The binder covers a patch of the bacterial large ribosomal subunit protein uL18 made up of an extended segment rich in lysine and arginine, the side of a helix, and nearby loops, including the hydrophobic end of the chain. The starting design is an 85-residue minibinder that meets this surface mainly with a five-stranded sheet.

Target sequence: MRYKRLKQSNRRRKYRVRKKVKGDSDRPRLSVYRSNKNITAQIIDDRSGVTLASASTMQEALKKDIGHGGNAEAAKTVGETLAKRASEVGIKLVRFDRGAYRYHGRVKALADAAREAGLVF

Starting binder sequence: MSRIERYARLAERIARELGIEARVREFRVPNTHIFVFKLRRGGETSYLTLYEHRGSVLVYRTWSEGDEVLEAEASPEAIEELLRQ

Co-folded model of the target and the binder:
Amino acid sequence: MRYKRLKQSNRRRKYRVRKKVKGDSDRPRLSVYRSNKNITAQIIDDRSGVTLASASTMQEALKKDIGHGGNAEAAKTVGETLAKRASEVGIKLVRFDRGAYRYHGRVKALADAAREAGLVF
Amino acid sequence: MSRIERYARLAERIARELGIEARVREFRVPNTHIFVFKLRRGGETSYLTLYEHRGSVLVYRTWSEGDEVLEAEASPEAIEELLRQ
Repeated sequence: MRYKRLKQSNRRRKYRVRKKVKGDSDRPRLSVYRSNKNITAQIIDDRSGVTLASASTMQEALKKDIGHGGNAEAAKTVGETLAKRASEVGIKLVRFDRGAYRYHGRVKALADAAREAGLVF
Repeated sequence: MSRIERYARLAERIARELGIEARVREFRVPNTHIFVFKLRRGGETSYLTLYEHRGSVLVYRTWSEGDEVLEAEASPEAIEELLRQ
């Protein structure tokens, strides 16, 4: 073992690497559903089946802040709201499950807004 | 000034030194204080998030399209290491 390789092997990273893995049991799942008129996001504890936090354009509290339920601005509001509600119940690190949706358009807008509001994924 | 506030200032300075464009937002909710840095470099968007809960501060690095979440207890060394990723 050369000096350089020994020095590298004796150093520890100052951080842990977690994969954005499907099926990881210890992080609640951020699930997204969208239709032409609405978008919904939920944070679900898959072990118990309980929804820990949610936000939707169909909720009355959000309808007051949203002009239209089917566009990128609505998705941004849902993402922000979800992240704030998650923080209030102590959720910070989630597993993003976009299902068959592409990371694009309204799904991207929701995800980016949730990240900007403190949700980690 | 609190620990997370000192870490946030440090993160902002290091991001500038590394040439990373950063936009920061600050949030407070019960028992939790959060700083979110939206980072851009070379057209790629990523995030550094500082999370204080009950006196402990954690730092995370994530990417919009990456497959990794980096997690550490906050320290000057961890913050610099994560920003260099």

All structures and binding effects described here are computed, and none has been measured. Each mutant carries one change to the binder and is compared with the current lead, the best design so far, which at first is the starting design.

## Mutant 1: E68->F

Does binding survive E68->F intact?

Prediction: No, it weakens. In the binder loop before strand 5, E68 rests against target V17 and K19 and forms a salt bridge with the lysine. Phenylalanine cannot pair with that charge, which may explain why the mutant has no reliable placement on the target.

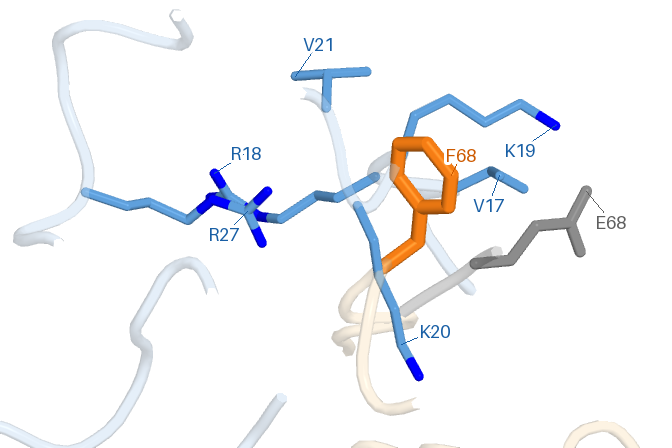
E68->F is overlaid on the earlier pose, with the old side chain gray, the new one orange and target residues, including V17 and K19, blue. Only one of the repeated predictions is pictured each time, with dashes for its possible hydrogen bonds; some don't hold up in repeat predictions, and the text doesn't count them.

## Mutant 2: V29->M

Does the V29->M mutant hold on to the target more tightly?

Prediction: Seemingly not; its grip loosens sharply. Binder V29, on strand 1, only grazes target S87, yet with methionine no convincing complex emerges. The longer side chain may not fit, but so slight a contact hardly explains the loss.

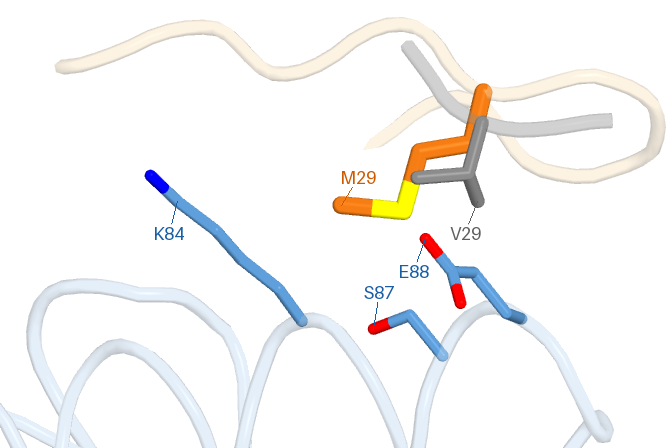
V29->M is overlaid on the earlier pose beside target K84, S87 and E88.

## Mutant 3: V69->R

Would V69->R hurt how this binder sticks to the target?

Prediction: Yes, it is expected to hurt. On strand 5, binder V69 pairs its backbone with target R18 and nestles against target L93 and F121. The mutant docks differently, its arginine merely brushing target V17. A long, charged side chain probably suits that hydrophobic spot poorly.

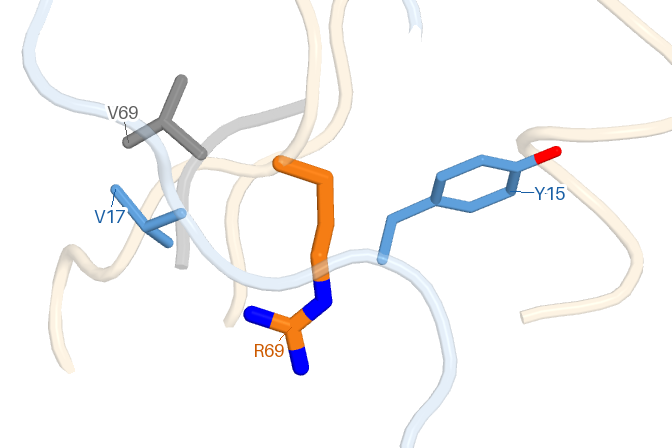
V69->R appears near target Y15 and V17, with the old binder overlaid on the new pose.

## Mutant 4: Y47->Q

Does Y47->Q improve binding, or is it a liability?

Prediction: It is a liability. Binder Y47, on strand 3, lies against target R115 and E116. Glutamine still touches R115 and hydrogen-bonds to its backbone, but leaves E116. Contacts appear elsewhere with target S87, E88 and K92, while binder T62 releases target F121. The gains apparently cannot make up for this and for the missing ring.

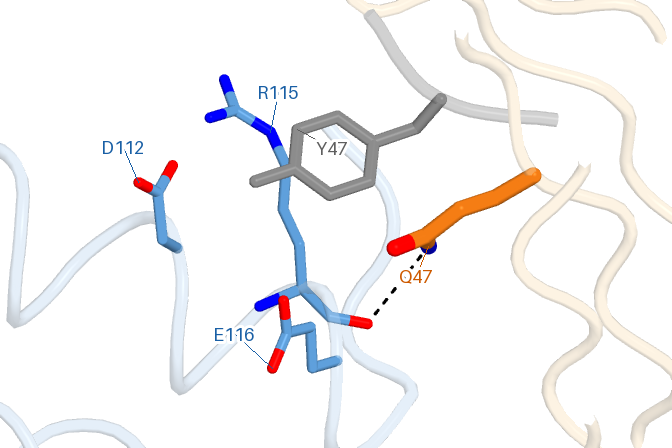
Y47->Q is shown with target D112, R115 and E116.

## Mutant 5: Y51->T

Is it true that Y51->T would impair recognition of the target?

Prediction: Not true; recognition stays about steady. Binder Y51, on strand 3, touches target K92 and hydrogen-bonds to the backbone of target G118. The shorter threonine keeps only the K92 contact, suggesting that the bond is dispensable. With no gain, the current lead keeps tyrosine.

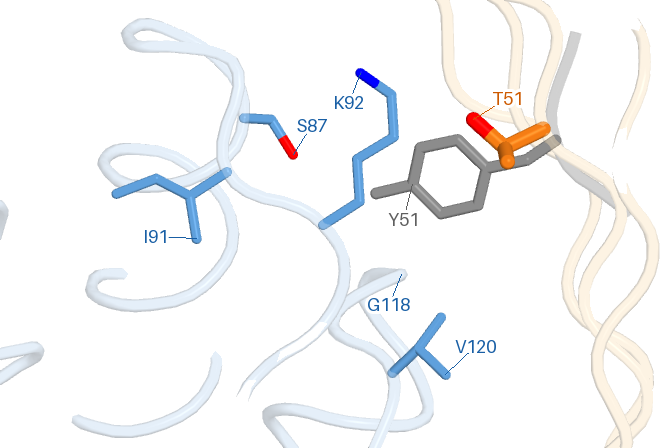
Y51->T is shown with target residues including K92, G118 and V120.

## Mutant 6: E81->M

Does binding survive E81->M intact?

Prediction: Yes, essentially intact. Binder E81, on helix 2, leans on target Y15. Methionine does the same and also reaches target R13, so the negative charge seems unnecessary here. The change is not carried forward.

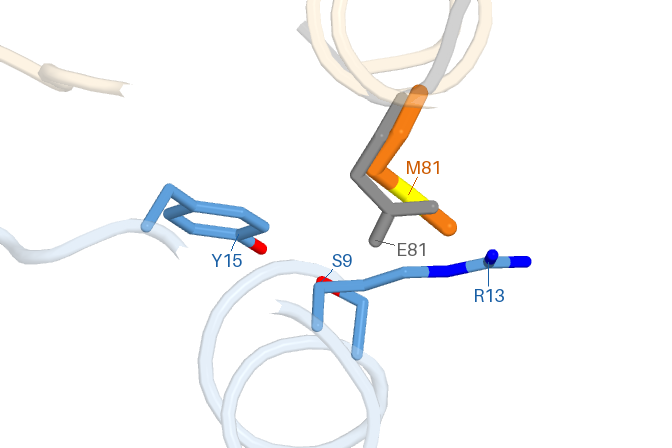
E81->M is shown with target S9, R13 and Y15.

## Mutant 7: S64->N

Does the S64->N mutant hold the target more tightly?

Prediction: Seemingly not; its grip loosens. Binder S64, in the loop after strand 4, sits against target Y103. Asparagine keeps that contact and adds a hydrogen bond from its backbone to target R115. However, the binder shifts, perhaps to accommodate the larger side chain: its E68 and L70 leave target V17, and its Q85 loses a hydrogen bond to target Y15.

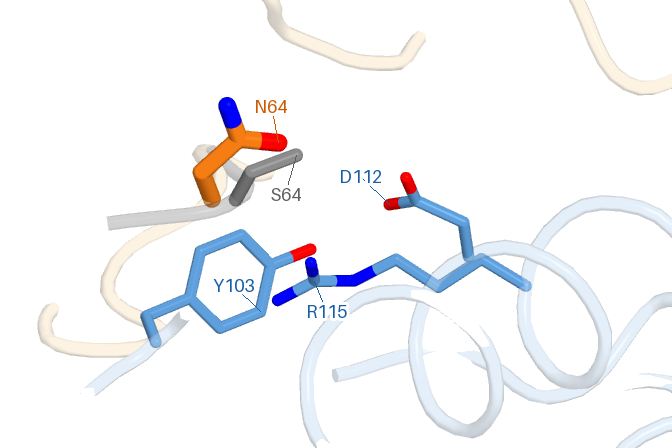
S64->N is shown with target Y103, D112 and R115.

## Mutant 8: Y47->S

Would Y47->S hurt how the binder sticks?

Prediction: Yes, it should hurt badly. Serine retains a hydroxyl but lacks the ring that binder Y47 lays against target R115 and E116, and no dependable pose is found. A hydroxyl without tyrosine's reach and surface appears insufficient.

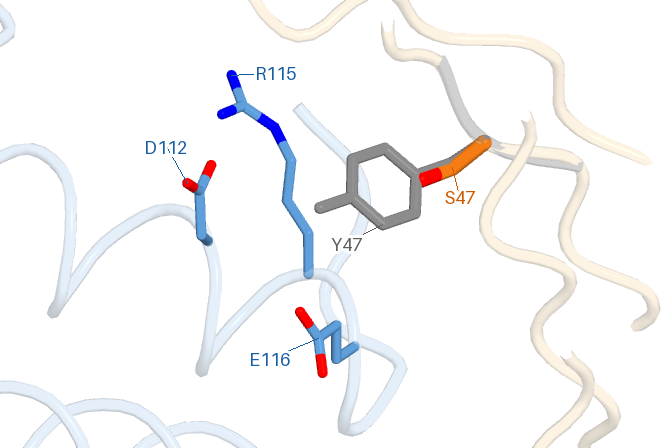
Y47->S is overlaid on the earlier pose beside target D112, R115 and E116.

## Mutant 9: V69->W

Does V69->W improve binding, or is it a liability?

Prediction: It is a liability. Tryptophan preserves the backbone pairing with target R18, but its side chain lies against target R18, K20 and R27 instead of L93 and F121. The binder shifts, and its E71 loses a salt bridge to target R16. Like arginine, tryptophan may be too large for valine's niche.

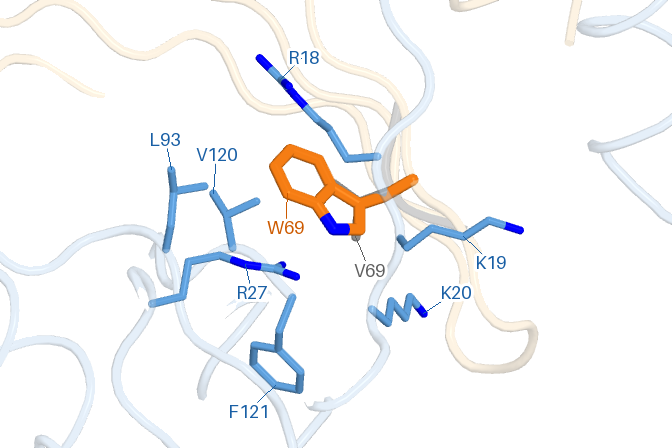
V69->W is shown with target residues including R18, K20, R27, L93 and F121.

## Mutant 10: G66->S

Is it true that G66->S would impair recognition?

Prediction: Not true; recognition would improve, and this mutant becomes the current lead. In the binder loop between strands 4 and 5, the G66 backbone hydrogen-bonds to target K20. Serine only skims target R115, and binder D67 also loses its backbone bond to K20. These contacts do not explain the gain, though replacing flexible glycine may favor a different loop shape.

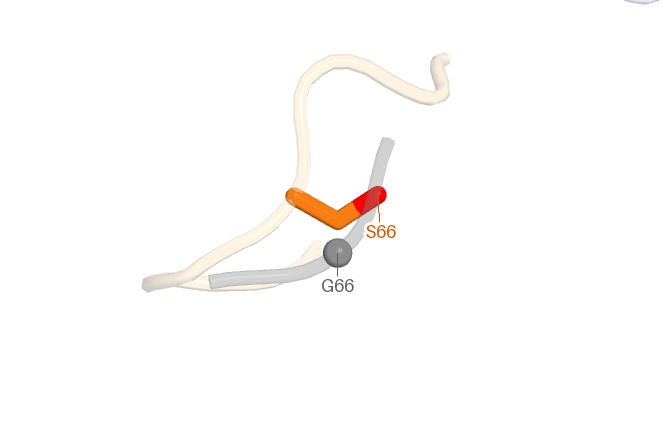
G66->S is shown with the old binder overlaid on the new pose and no target residue close enough to draw.

## Mutant 11: N31->R

Does binding survive N31->R intact?

Prediction: Yes, and it improves, so R31 joins S66 in the current lead. Neither asparagine nor arginine makes lasting contact with the target from this binder loop after strand 1. The benefit may be indirect, as the contacts offer no explanation.

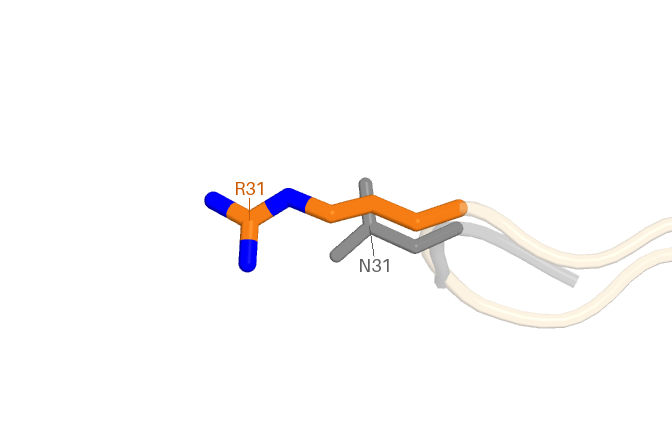
N31->R is shown with no target residue close enough to draw.

## Mutant 12: Y47->W

Does the Y47->W mutant hold on more tightly?

Prediction: Seemingly not; its grip stays similar. In the current lead, Y47 rests on target R115, while tryptophan spreads across target D112, R115 and E116. Binder S64 gains a hydrogen bond to target Y103, but binder K38 no longer presses against E116. Another large aromatic with a hydrogen-bond donor seems an even trade, and tyrosine stays.

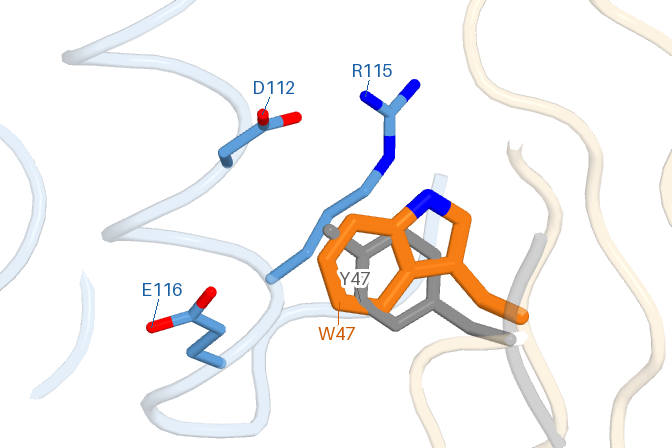
Y47->W is shown with target D112, R115 and E116.

## Mutant 13: Y47->F

Would Y47->F hurt how the binder sticks?

Prediction: Yes, it is expected to hurt. Phenylalanine meets target R115 just as tyrosine does, so the contacts leave the loss unexplained. Only the hydroxyl is missing, which suggests that this charged stretch of helix prefers a ring bearing a polar group.

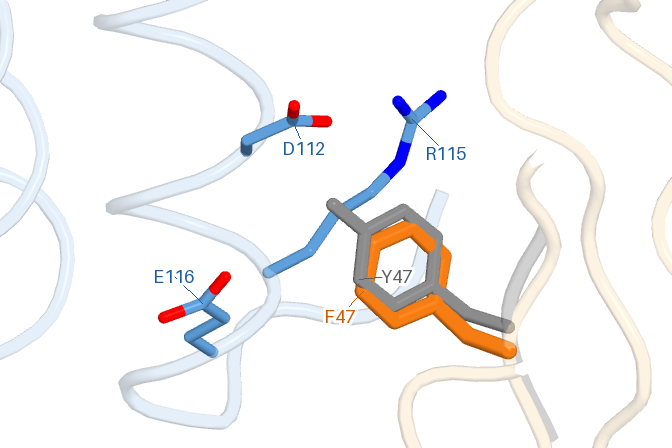
Y47->F is shown with target D112, R115 and E116.

## Mutant 14: Y47->A

Does Y47->A improve binding, or is it a liability?

Prediction: It is a severe liability. Alanine removes the ring that covers target R115, and the binder can no longer be placed with confidence. Alanine and serine, the smallest replacements, cost more than glutamine or phenylalanine, pointing to a need for bulk here.

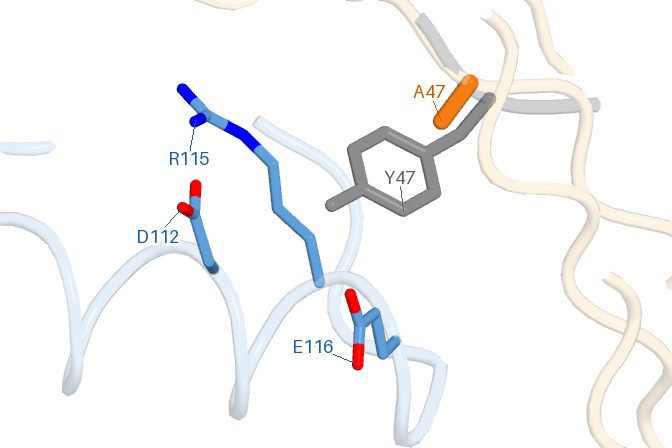
Y47->A is overlaid on the earlier pose beside target D112, R115 and E116.

## Mutant 15: S64->Y

Is it true that S64->Y would impair recognition?

Prediction: True, recognition would be impaired. Tyrosine keeps serine's contact with target Y103 and its backbone bond to target R115, and also reaches target D112 and hydrogen-bonds to target K108. Meanwhile, binder E65 parts from Y103 and binder V69 from target K20. As with asparagine, a larger residue seems to gain locally at the expense of contacts elsewhere.

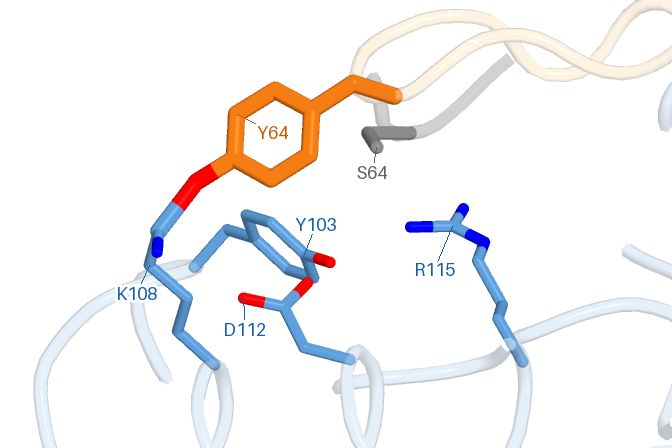
S64->Y is shown with target Y103, K108, D112 and R115.

## Mutant 16: E17->F

Does binding survive E17->F intact?

Prediction: No, it weakens greatly. Binder position 17, on helix 1, has no persistent target contact with either side chain. Even so, binder F27 leaves target E116, and binder E71 loses a salt bridge to target K20. Swapping a charge for a hydrophobic ring may disturb the binder's own structure, but the cause is uncertain.

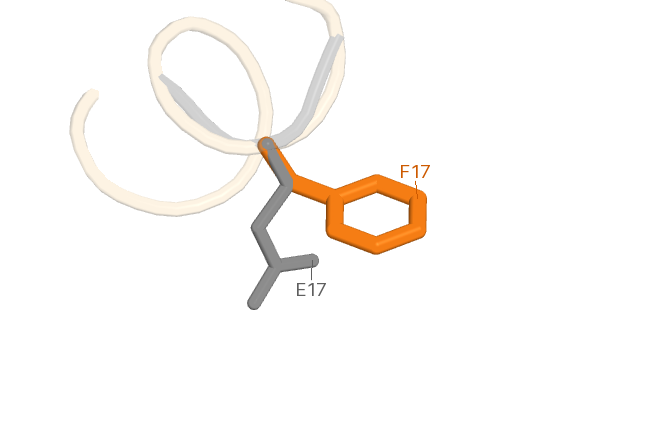
E17->F is shown with the old binder overlaid on the new pose and no target residue close enough to draw.

## Mutant 17: Y60->W

Does the Y60->W mutant hold the target more tightly?

Prediction: Seemingly not; its grip becomes far looser. On strand 4, binder Y60 hydrogen-bonds to target K92 and lies against target V120. With tryptophan, no trustworthy arrangement emerges. Its wider ring, lacking the hydroxyl, probably cannot reproduce that combination of polar and hydrophobic contact.

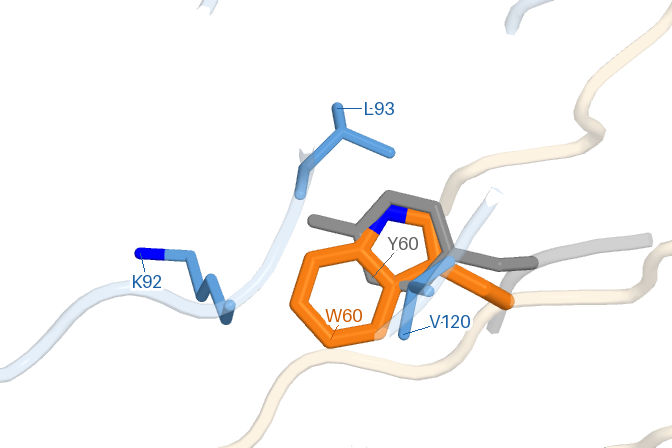
Y60->W is shown with target K92, L93 and V120.

## Mutant 18: E65->G

Would E65->G hurt how the binder sticks?

Prediction: No, it should actually help, and the change is kept. In the binder loop, E65 leans on target Y103, whereas glycine hydrogen-bonds to it through the backbone. Binder S64 trades packing on Y103 for hydrogen bonds to target Y103 and D112, and the backbone of binder S66 bonds to target R115. Glycine's flexibility may let this network form, apparently outweighing the lost bond from binder T62 to target F121 and the lost contact between binder F27 and target E116.

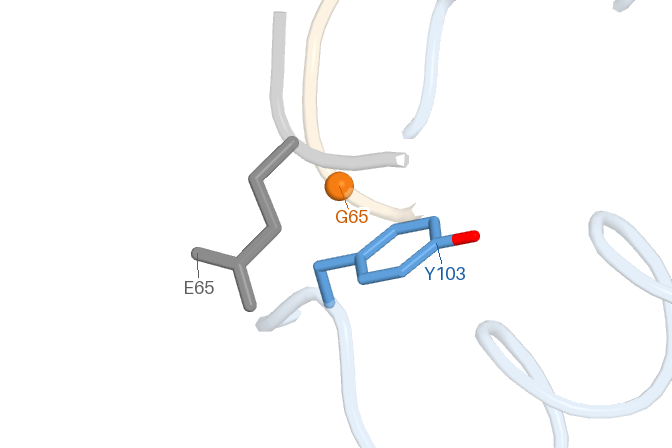
E65->G is shown with target Y103.

## The resulting design

The best design overall combines G66->S, N31->R and E65->G. It is predicted to bind far better than the start, with a confidently modelled interface.

Final binder sequence: MSRIERYARLAERIARELGIEARVREFRVPRTHIFVFKLRRGGETSYLTLYEHRGSVLVYRTWSGSDEVLEAEASPEAIEELLRQ

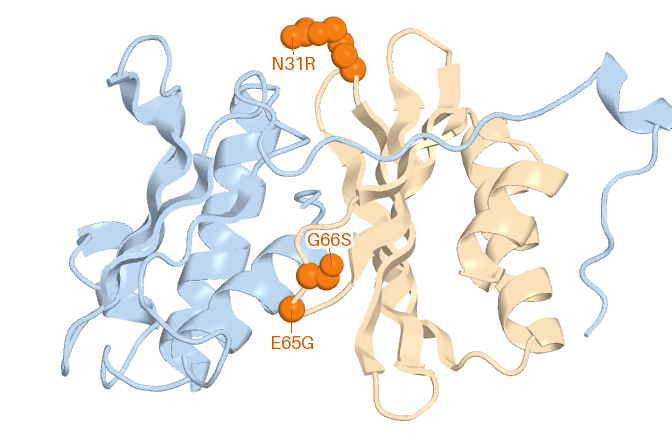
The whole final complex shows the target in pale blue, the binder in pale orange and the side chains that differ from the start as orange spheres.

## What does this target want from a binder?

The predictions favor a strand that pairs with the backbone of the target's basic segment. In the final model, binder V69 and E71 pair with target K20 and R18, having moved along from target R18 and R16 at the start. The compact, hydrophobic V69 stays against target L93 and F121, while the acidic binder residues D67 and E71 form salt bridges with target K22 and K20.

Across the sheet, they favor a large aromatic with a polar group, tyrosine or tryptophan, at binder position 47 against target R115, and tyrosine at binder position 60 against target K92 and V120. Near target Y103, D112 and R115, they favor the small binder loop residues S64, G65 and S66, which contribute hydrogen bonds. Arginine at binder position 31 is preferred for unclear reasons, while positions 51 and 81 tolerate threonine and methionine, respectively.

The predictions argue against shrinking binder position 47 or stripping its polar group, enlarging 29, 60, 64 or 69, and replacing the glutamate at 17 or 68 with phenylalanine. They also caution against judging a change by its new contacts alone, since these can come with losses elsewhere in the interface.